Review of a minibinder against a polyhydroxyalkanoic acid system protein

The target was a polyhydroxyalkanoic acid system protein from Hymenobacteraceae, or possibly one domain of it.

Target sequence: MAKTLQYEGIKPEAFDQMKSKLKSFGLDLRENSGGFSEKGVSGKYNYSPENESLVLDELSVGFPASMMLSLDSLQQRMTEIVVQYGGRPKQ

Starting design, an 89-residue minibinder: DPMTEAELEQKIANLGDFLVFLEELLGNLKKYVARKKAEIIRKGENVGKNLKKLRKQFKIGRQFLKKEKKKARKRRAELIKELKKVRAQ

Backbone model:
């Protein structure tokens, strides 16, 4: 099941720090936009420095990650990280 | 470019957080396997075959977490060495 997450208020410096933390967790986001597929966690992302916004689209958790991580848990963890660096969910 | 003291400290802390997260994932894996085992037994269809598949999945998940933990510990140890060098300058 695919999911879209939207965040705002993420300054460019904060996004750089978020990329570093996500890389430590195994998600390598090298550019402002692209795709990722690691160990069953996949999706697409687009960061707009002008709008200070991040969109995660087509999020999916498959095997082997699905045995230990739900889409809801992934969403909660991503939101926690975004908030840690000054951002917020977009409603 | 070489990392600053602050950058090294942040990366070390992030890897520590990741190691804690991997322990949570191990707990979740155990819960998943227990739930699937109960479901297989309740359905009563191909129980032996399905339990064998479940044991293989558990082994895969456990090995995955072990490898991730080993990589994170190794990387963290390397960064700690680098931090000591930077602090000694």
């Amino acid at each position: 099941m695919a999911k879209t997450l939207q965040y705002e208020g993420i300054k460019p410096e904060a996004f750089d720090q978020m990329k570093s933390k996500l890389k430590s967790f195994g998600l390598d986001l090298r550019e402002n936009s692209g795709g990722f597929s690691e160990k069953g966690v996949s999706g697409k992302y687009n960061y707009s420095p002008e709008n200070e916004s991040l969109v995660l689209d087509e999020l999916s958790v498959g095997f082997p990650a699905s045995m230990m991580l739900s889409l809801d848990s992934l969403q909660q963890r991503m939101t926690e990280i975004v908030v840690q660096y000054g951002g917020r969910p977009k409603q | 470019d070489p990392m600053t003291e602050a950058e090294l400290e942040q990366k070390i802390a992030n890897l520590g957080d990741f190691l804690v997260f991997l322990e949570e994932l191990l707990g979740n894996l155990k819960k998943y396997v227990a739930r699937k085992k109960a479901e297989i037994i309740r359905k009563g269809e191909n129980v032996g075959k399905n339990l064998k598949k479940l044991r293989k999945q558990f082994k895969i998940g456990r090995q995955f977490l072990k490898k991730e933990k080993k990589k994170a510990r190794k990387r963290r140890a390397e960064l700690i060495k680098e931090l000591k060098k930077v602090r000694a300058q």

The site on the target combined helical residues, including Ser20, Lys21, Ser24, Phe25, Met67, Met68 and Arg77, with loop residues such as Lys39, Phe63 and Leu69. The binder faced it with two helices. None of these binders was made or tested, and all structures and binding effects are predictions. Each variant was built from and compared with the baseline, the best design up to that point.

1. In the binder's first helix, Lys11 went to Asn and Phe18 to Ala. The lysine had grazed target Ser20 and Ser24, and the phenylalanine had rested on target Phe25. Predicted affinity increased, and this variant became the baseline. Asn11 hydrogen-bonded to Ser20 and Ala18 still reached Phe25, although binder Glu68 lost its salt bridge to target Lys39. The new bond, reduced crowding or both may have contributed.

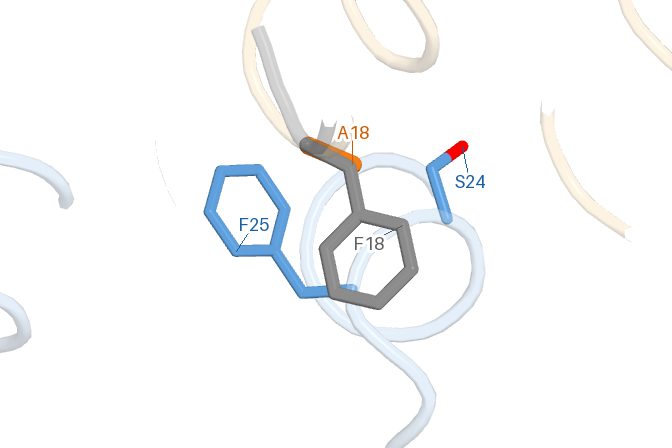
Phe18 to Ala, with the old side chain gray, the new one orange, and target Ser24 and Phe25 blue. Dashes in these pictures mark polar contacts in a single prediction; the description keeps to bonds found in a majority of the models.

2. Three binder swaps came together: Glu24 to Lys, Tyr32 to Trp and Ile60 to Asn. Glu24 had formed a salt bridge with target Arg77, while Tyr32 and Ile60 had touched target Met67 and Phe63, respectively. The set was predicted to destabilize the complex greatly. No reliable pose emerged, so charge repulsion and lost hydrophobic packing were only plausible explanations.

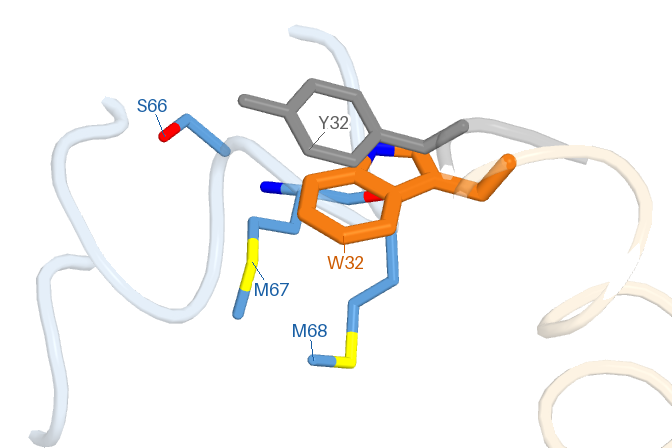
Tyr32 to Trp, overlaid on the earlier pose beside target Ser66, Met67 and Met68.

3. The binder took Asn11 to Gln and Asn28 to Trp. Asn11 had hydrogen-bonded to target Ser20, and Asn28 had lain against target Met68 and bonded to its backbone. Predicted affinity fell sharply. Gln11 only brushed Ser20, and Trp28 met Met68 without the bond. The short asparagines probably placed their amides where the larger replacements could not put a polar group.

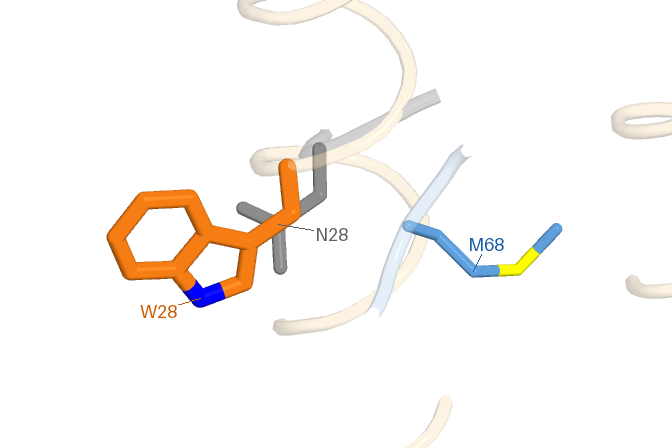
Asn28 to Trp beside target Met68.

4. Binder Leu25, which had packed against target Met68 and Leu69, went to Pro, and Phe64, against target Lys39, went to His. The pair was expected to hurt badly. The binder could not be placed with confidence. Proline lacks a backbone amide hydrogen and may have distorted the first helix, though the histidine's share was unknown.

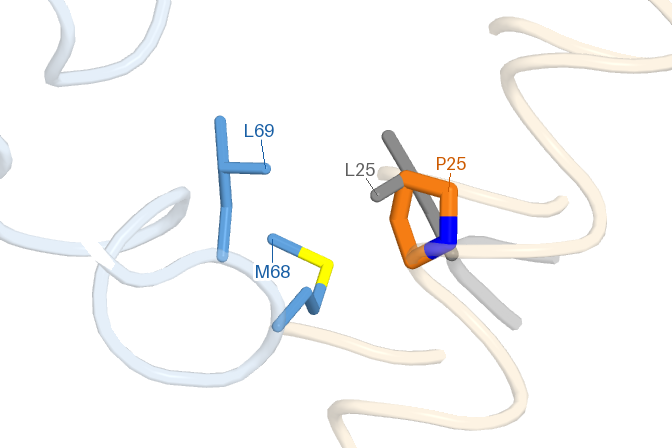
Leu25 to Pro near target Met68 and Leu69.

5. Leu25 to Phe, Leu29 to Phe and Tyr32 to Leu altered a binder stripe that had covered target Met67, Met68 and Leu69. A large decrease in predicted affinity followed, and the binding mode was uncertain. All three positions remained hydrophobic, which suggested that shape mattered here as well.

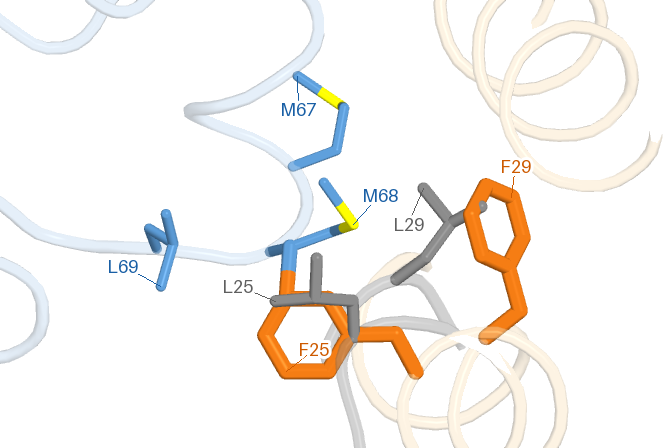
Leu25 to Phe and Leu29 to Phe, with target Met67, Met68 and Leu69.

6. Binder Glu24 to Lys was paired with Leu29 to Thr. The glutamate had bridged to target Arg77, and the leucine had contacted target Met67 and Met68. These swaps were predicted to be strongly destabilizing, and they gave no dependable pose. Lysine could have repelled the arginine, while threonine offered less nonpolar surface and a lower helix propensity.

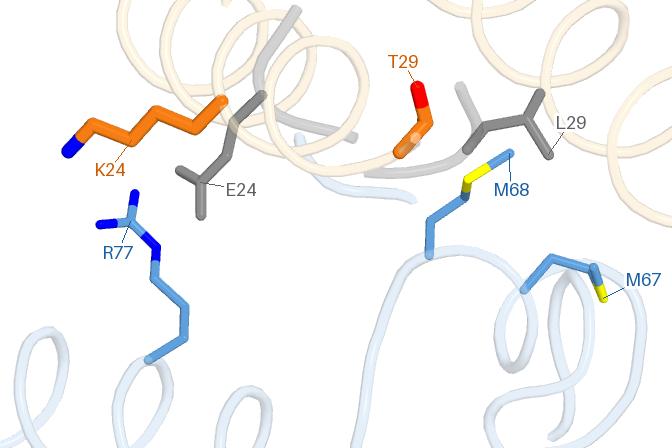
Leu29 to Thr and Glu24 to Lys, with target Met67, Met68 and Arg77.

7. The binder's Glu24 and Tyr32, partners of target Arg77 and Met67 respectively, both went to Arg. Predicted affinity dropped steeply. Arg32 kept the Met67 contact and hydrogen-bonded to the backbone of target Ser66, but Arg24 put a positive charge near Arg77. Trading attraction for repulsion likely outweighed the added bond, although neither swap was tried alone.

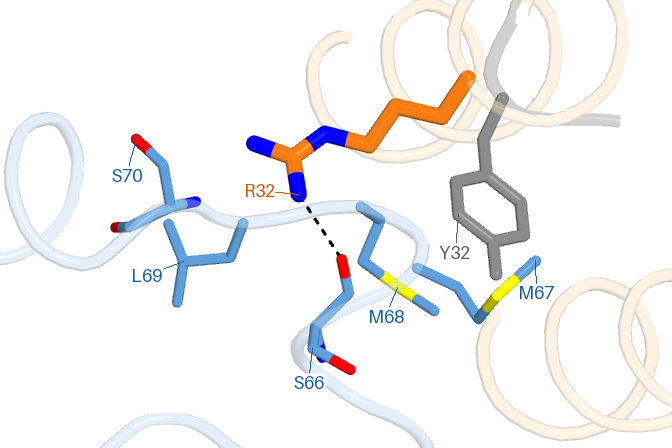
Tyr32 to Arg beside target residues Ser66 through Ser70.

8. Ala18 to Met and Phe21 to Trp enlarged two binder residues that had touched target Phe25, with Phe21 also meeting target Arg77. The combination was expected to hurt. Those contacts persisted and Trp21 reached target Leu69, but binder Leu25 lost Leu69 and binder Leu15 lost target Ser24. The extra bulk seemed to displace neighboring packing.

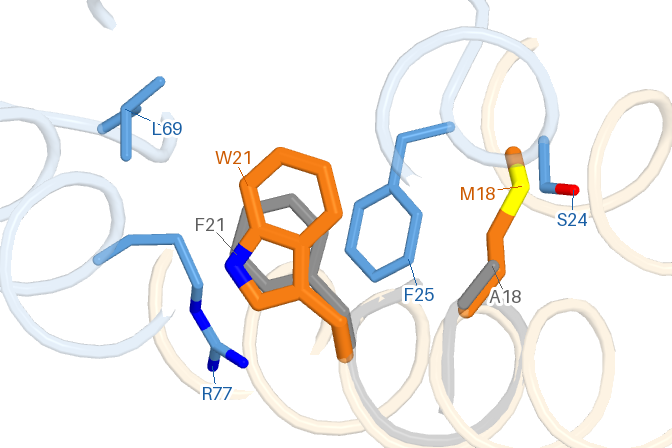
Phe21 to Trp and Ala18 to Met, with target Ser24, Phe25, Leu69 and Arg77.

9. On the binder's second helix, Gln57, which had lain against target Phe63 and Met67, went to Leu. Predicted affinity was essentially unchanged, and the baseline stayed. Leu57 held both contacts, while binder Ile60 lost Phe63 and binder Leu29 lost target Met68. These losses may have offset any benefit from a more hydrophobic side chain.

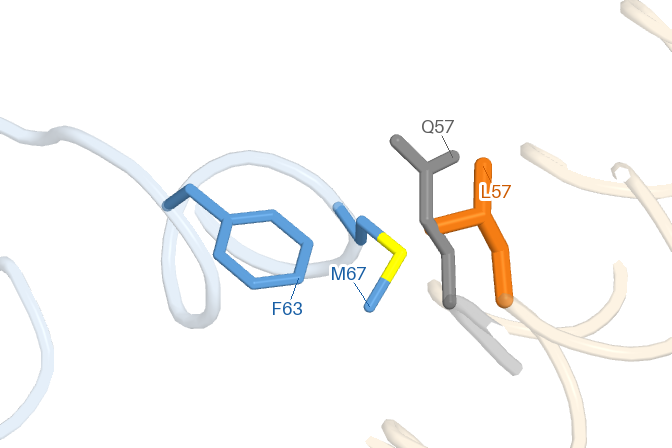
Gln57 to Leu near target Phe63 and Met67.

10. This variant combined binder Asn11 to His, Leu29 to Phe and Leu65 to Trp. Asn11 had bonded to target Ser20, both leucines had touched target Met68, and Leu29 had also met target Met67. The complex was predicted to be much less stable. His11 kept its bond, and Trp65 added target Lys39, Pro64 and Ala65, including a hydrogen bond to the Pro64 backbone. However, binder Phe29 and Asn28 both lost Met68, so the larger rings may have pried the first helix away there.

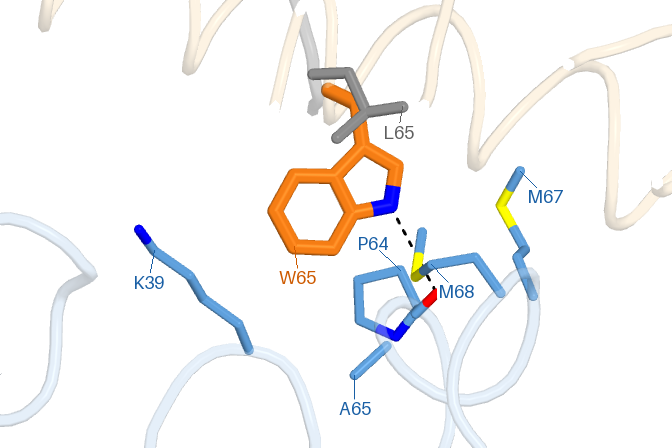
Leu65 to Trp among target Lys39, Pro64, Ala65, Met67 and Met68.

11. Binder Leu25 went to Tyr and Phe64 to Ile, replacing residues that had contacted target Met68 and Leu69, and target Lys39, respectively. The pair was expected neither to help nor to hurt, and was not kept. Tyr25 retained both partners, Ile64 added target Pro64, and binder Glu68 regained its Lys39 bridge, while binder Leu29 lost Met68. Position 25 apparently could accommodate a ring, unless the second swap masked a cost.

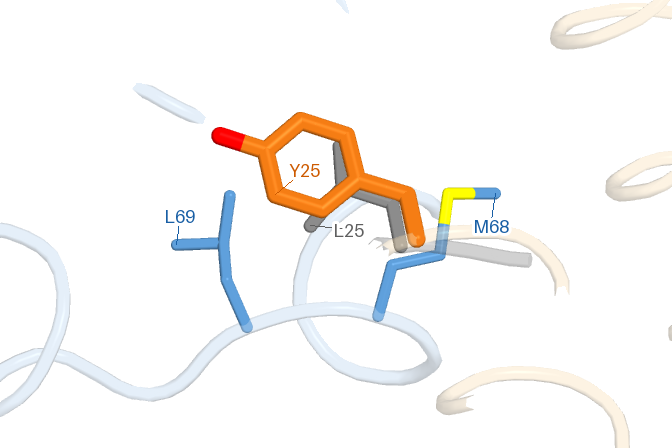
Leu25 to Tyr beside target Met68 and Leu69.

12. Ala18 to Ile was a lone swap at a binder position touching target Phe25. It caused a large decrease in predicted affinity. Ile18 contacted target Ser24 as well as Phe25, but binder Leu15 lost Ser24 and binder Leu29 lost target Met68. The branched side chain probably did not fit where the helix approached the target so closely.

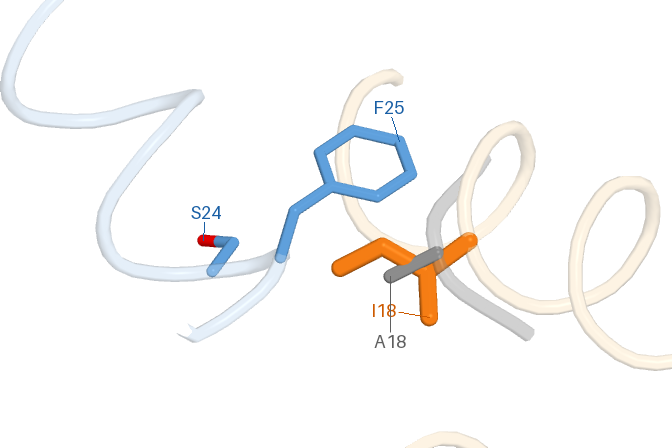
Ala18 to Ile with target Ser24 and Phe25.

13. Binder Phe64, which had leaned on target Lys39, went to Met. The swap was predicted to stabilize the complex and entered the baseline. Met64 touched target Lys39, Pro64 and Met68, and binder Glu68 again formed a salt bridge with Lys39. Flexible methionine likely followed this surface better than a rigid ring. The Ile64 variant had also restored the bridge without a net gain, so reaching Met68 may have mattered.

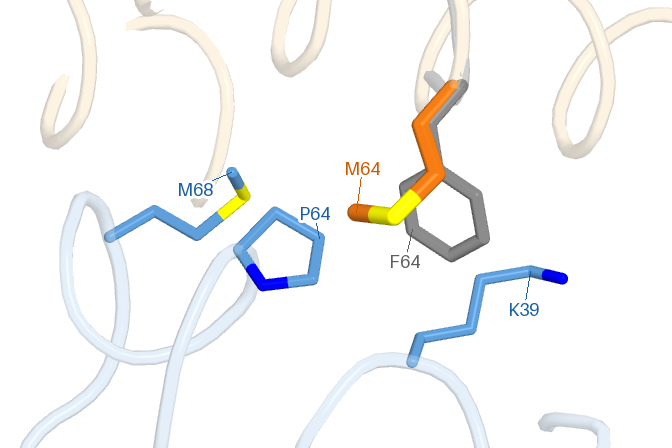
Phe64 to Met among target Lys39, Pro64 and Met68.

14. Leu26 to Lys changed a residue of the binder's first helix that had made no lasting target contact. Predicted affinity held about level, and the swap was not carried forward. The lysine found no steady partner either, consistent with a position outside the interface.

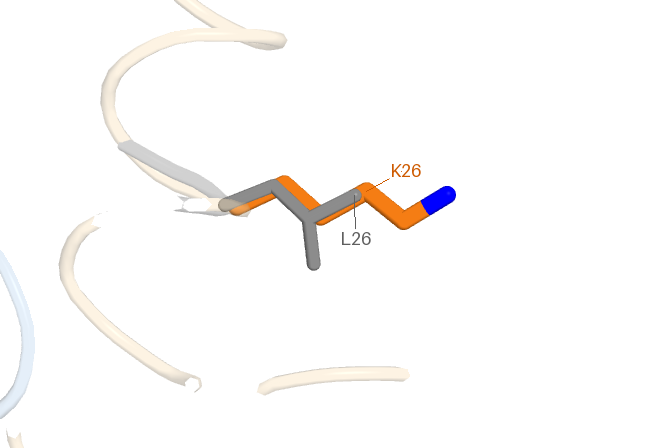
Leu26 to Lys, with no target residue near enough to be drawn.

15. The binder took Asp1 to Gly, Gln57 to Asp and Ala72 to Arg. Only Gln57 had consistently touched the target, at Phe63 and Met67. Together the swaps were expected to help, and all three joined the baseline. Gly1 remained uninvolved, Asp57 kept both contacts, and Arg72 hydrogen-bonded to the backbone of target Ser24 and Phe25. Arginine's long reach and multiple donors offered a plausible explanation, but no variant isolated it.

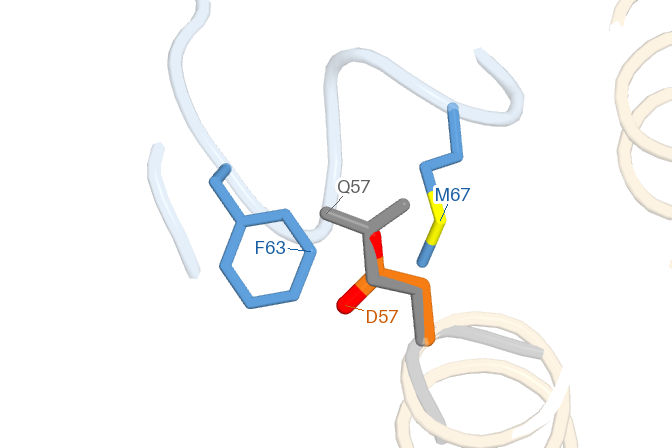
Gln57 to Asp near target Phe63 and Met67.

16. Leu25 to Gln, Asn28 to Gln and Asp57 to Pro were introduced into the binder. Leu25 had touched target Met68 and Leu69, Asn28 had bonded to the Met68 backbone, and Asp57 had met target Phe63 and Met67. Predicted affinity decreased. Gln28 lost the backbone bond, Gln25 made one instead but gave up Leu69, and Pro57 kept both contacts. Reduced hydrophobic cover or proline strain in the second helix could have been responsible.

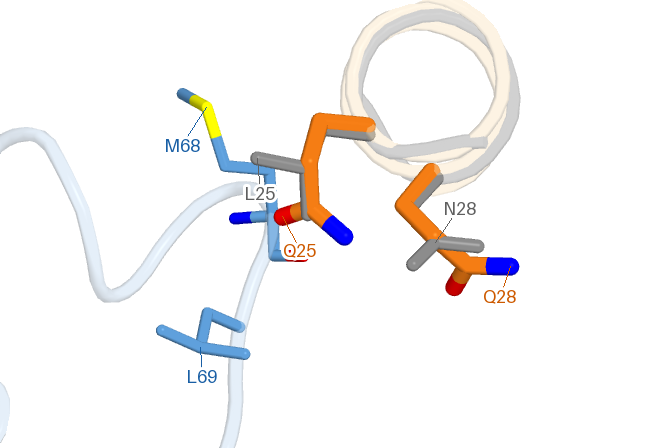
Leu25 to Gln and Asn28 to Gln, with target Met68 and Leu69.

17. Binder Asn14, against target Lys21, went to Gln, and Leu25, against target Met68 and Leu69, went to Glu. Severe destabilization was predicted, with no trustworthy arrangement of the two chains. Burying a carboxylate against nonpolar side chains was a likely cost, though Gln14 could have contributed.

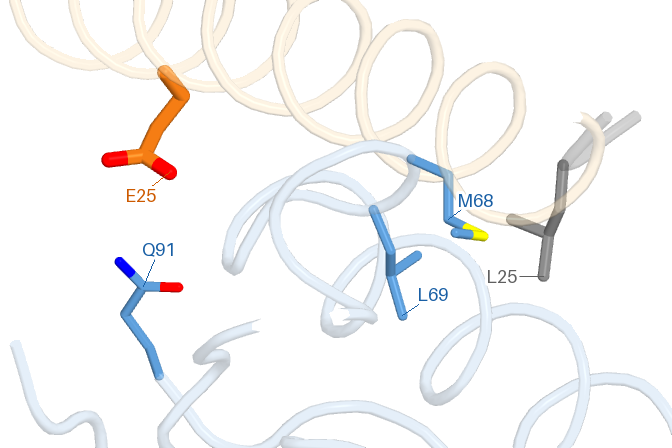
Leu25 to Glu, overlaid on the earlier pose near target Met68, Leu69 and Gln91.

18. Leu15 to Tyr accompanied Gly61 to Lys in the binder. The leucine had rested on target Ser24, and the glycine had skimmed target Met67 and Met68. This variant was expected to hurt greatly. Tyr15 stayed on Ser24 and Lys61 met target Pro64 and Met67, but binder Asp57 and Ile60 both lost target Phe63, and Asp57 also lost Met67. A long side chain in place of glycine may have wedged the second helix away.

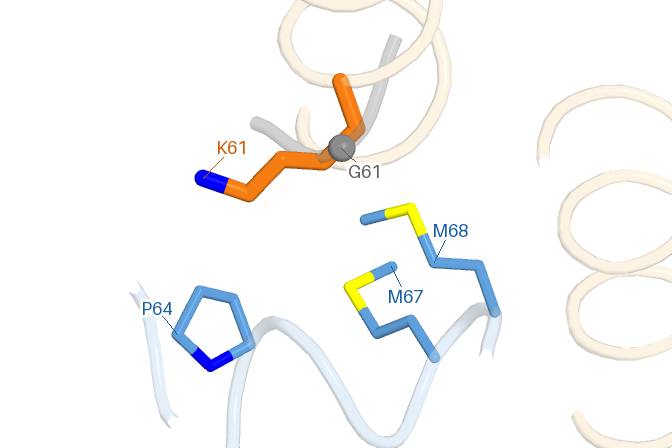
Gly61 to Lys beside target Pro64, Met67 and Met68.

The best design was variant 15, with a predicted affinity far above that of the start and a confidently modelled interface. It carried Asp1 to Gly, Lys11 to Asn, Phe18 to Ala, Gln57 to Asp, Phe64 to Met and Ala72 to Arg.

Final sequence: GPMTEAELEQNIANLGDALVFLEELLGNLKKYVARKKAEIIRKGENVGKNLKKLRKDFKIGRQMLKKEKKKRRKRRAELIKELKKVRAQ

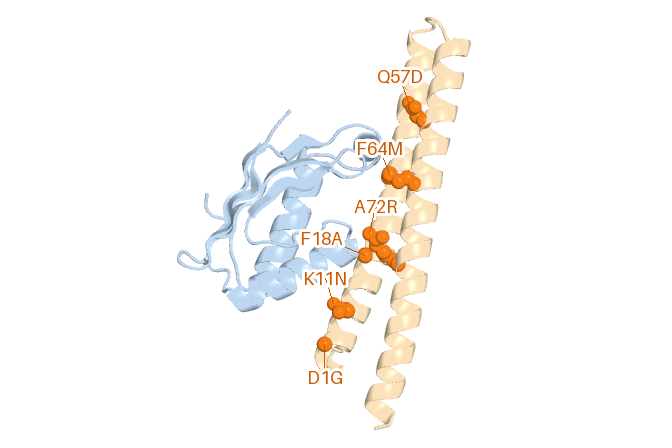
The final complex, with the target pale blue, the binder pale orange, and side chains that differ from the start as orange spheres.

Overall, the predictions favored closely fitted hydrophobic cover over the target's stretch from Phe63 to Leu69, supplied by binder Leu25, Leu29, Tyr32, Ile60, Met64 and Leu65. Flexible Met64 was the only gain isolated by a single swap. Against target Phe25, they favored a small residue at binder position 18 beside the ring of Phe21. Around these patches, short amides at binder positions 11 and 28 bonded to target Ser20 and the Met68 backbone, binder Gln10 bonded to target Tyr85, and binder Arg72 reached the target backbone at Ser24 and Phe25. Acidic residues at binder positions 17, 24 and 68 paired with target Lys21, Arg77 and Lys39, respectively.

The predictions disfavored bulk at binder position 18. On the less certain evidence of combined swaps, they also disfavored positive charge at 24, glutamine or glutamate at 25, larger residues at 28, 29 and 61, and proline within either helix. Added contacts generally did not raise predicted affinity when they displaced existing ones.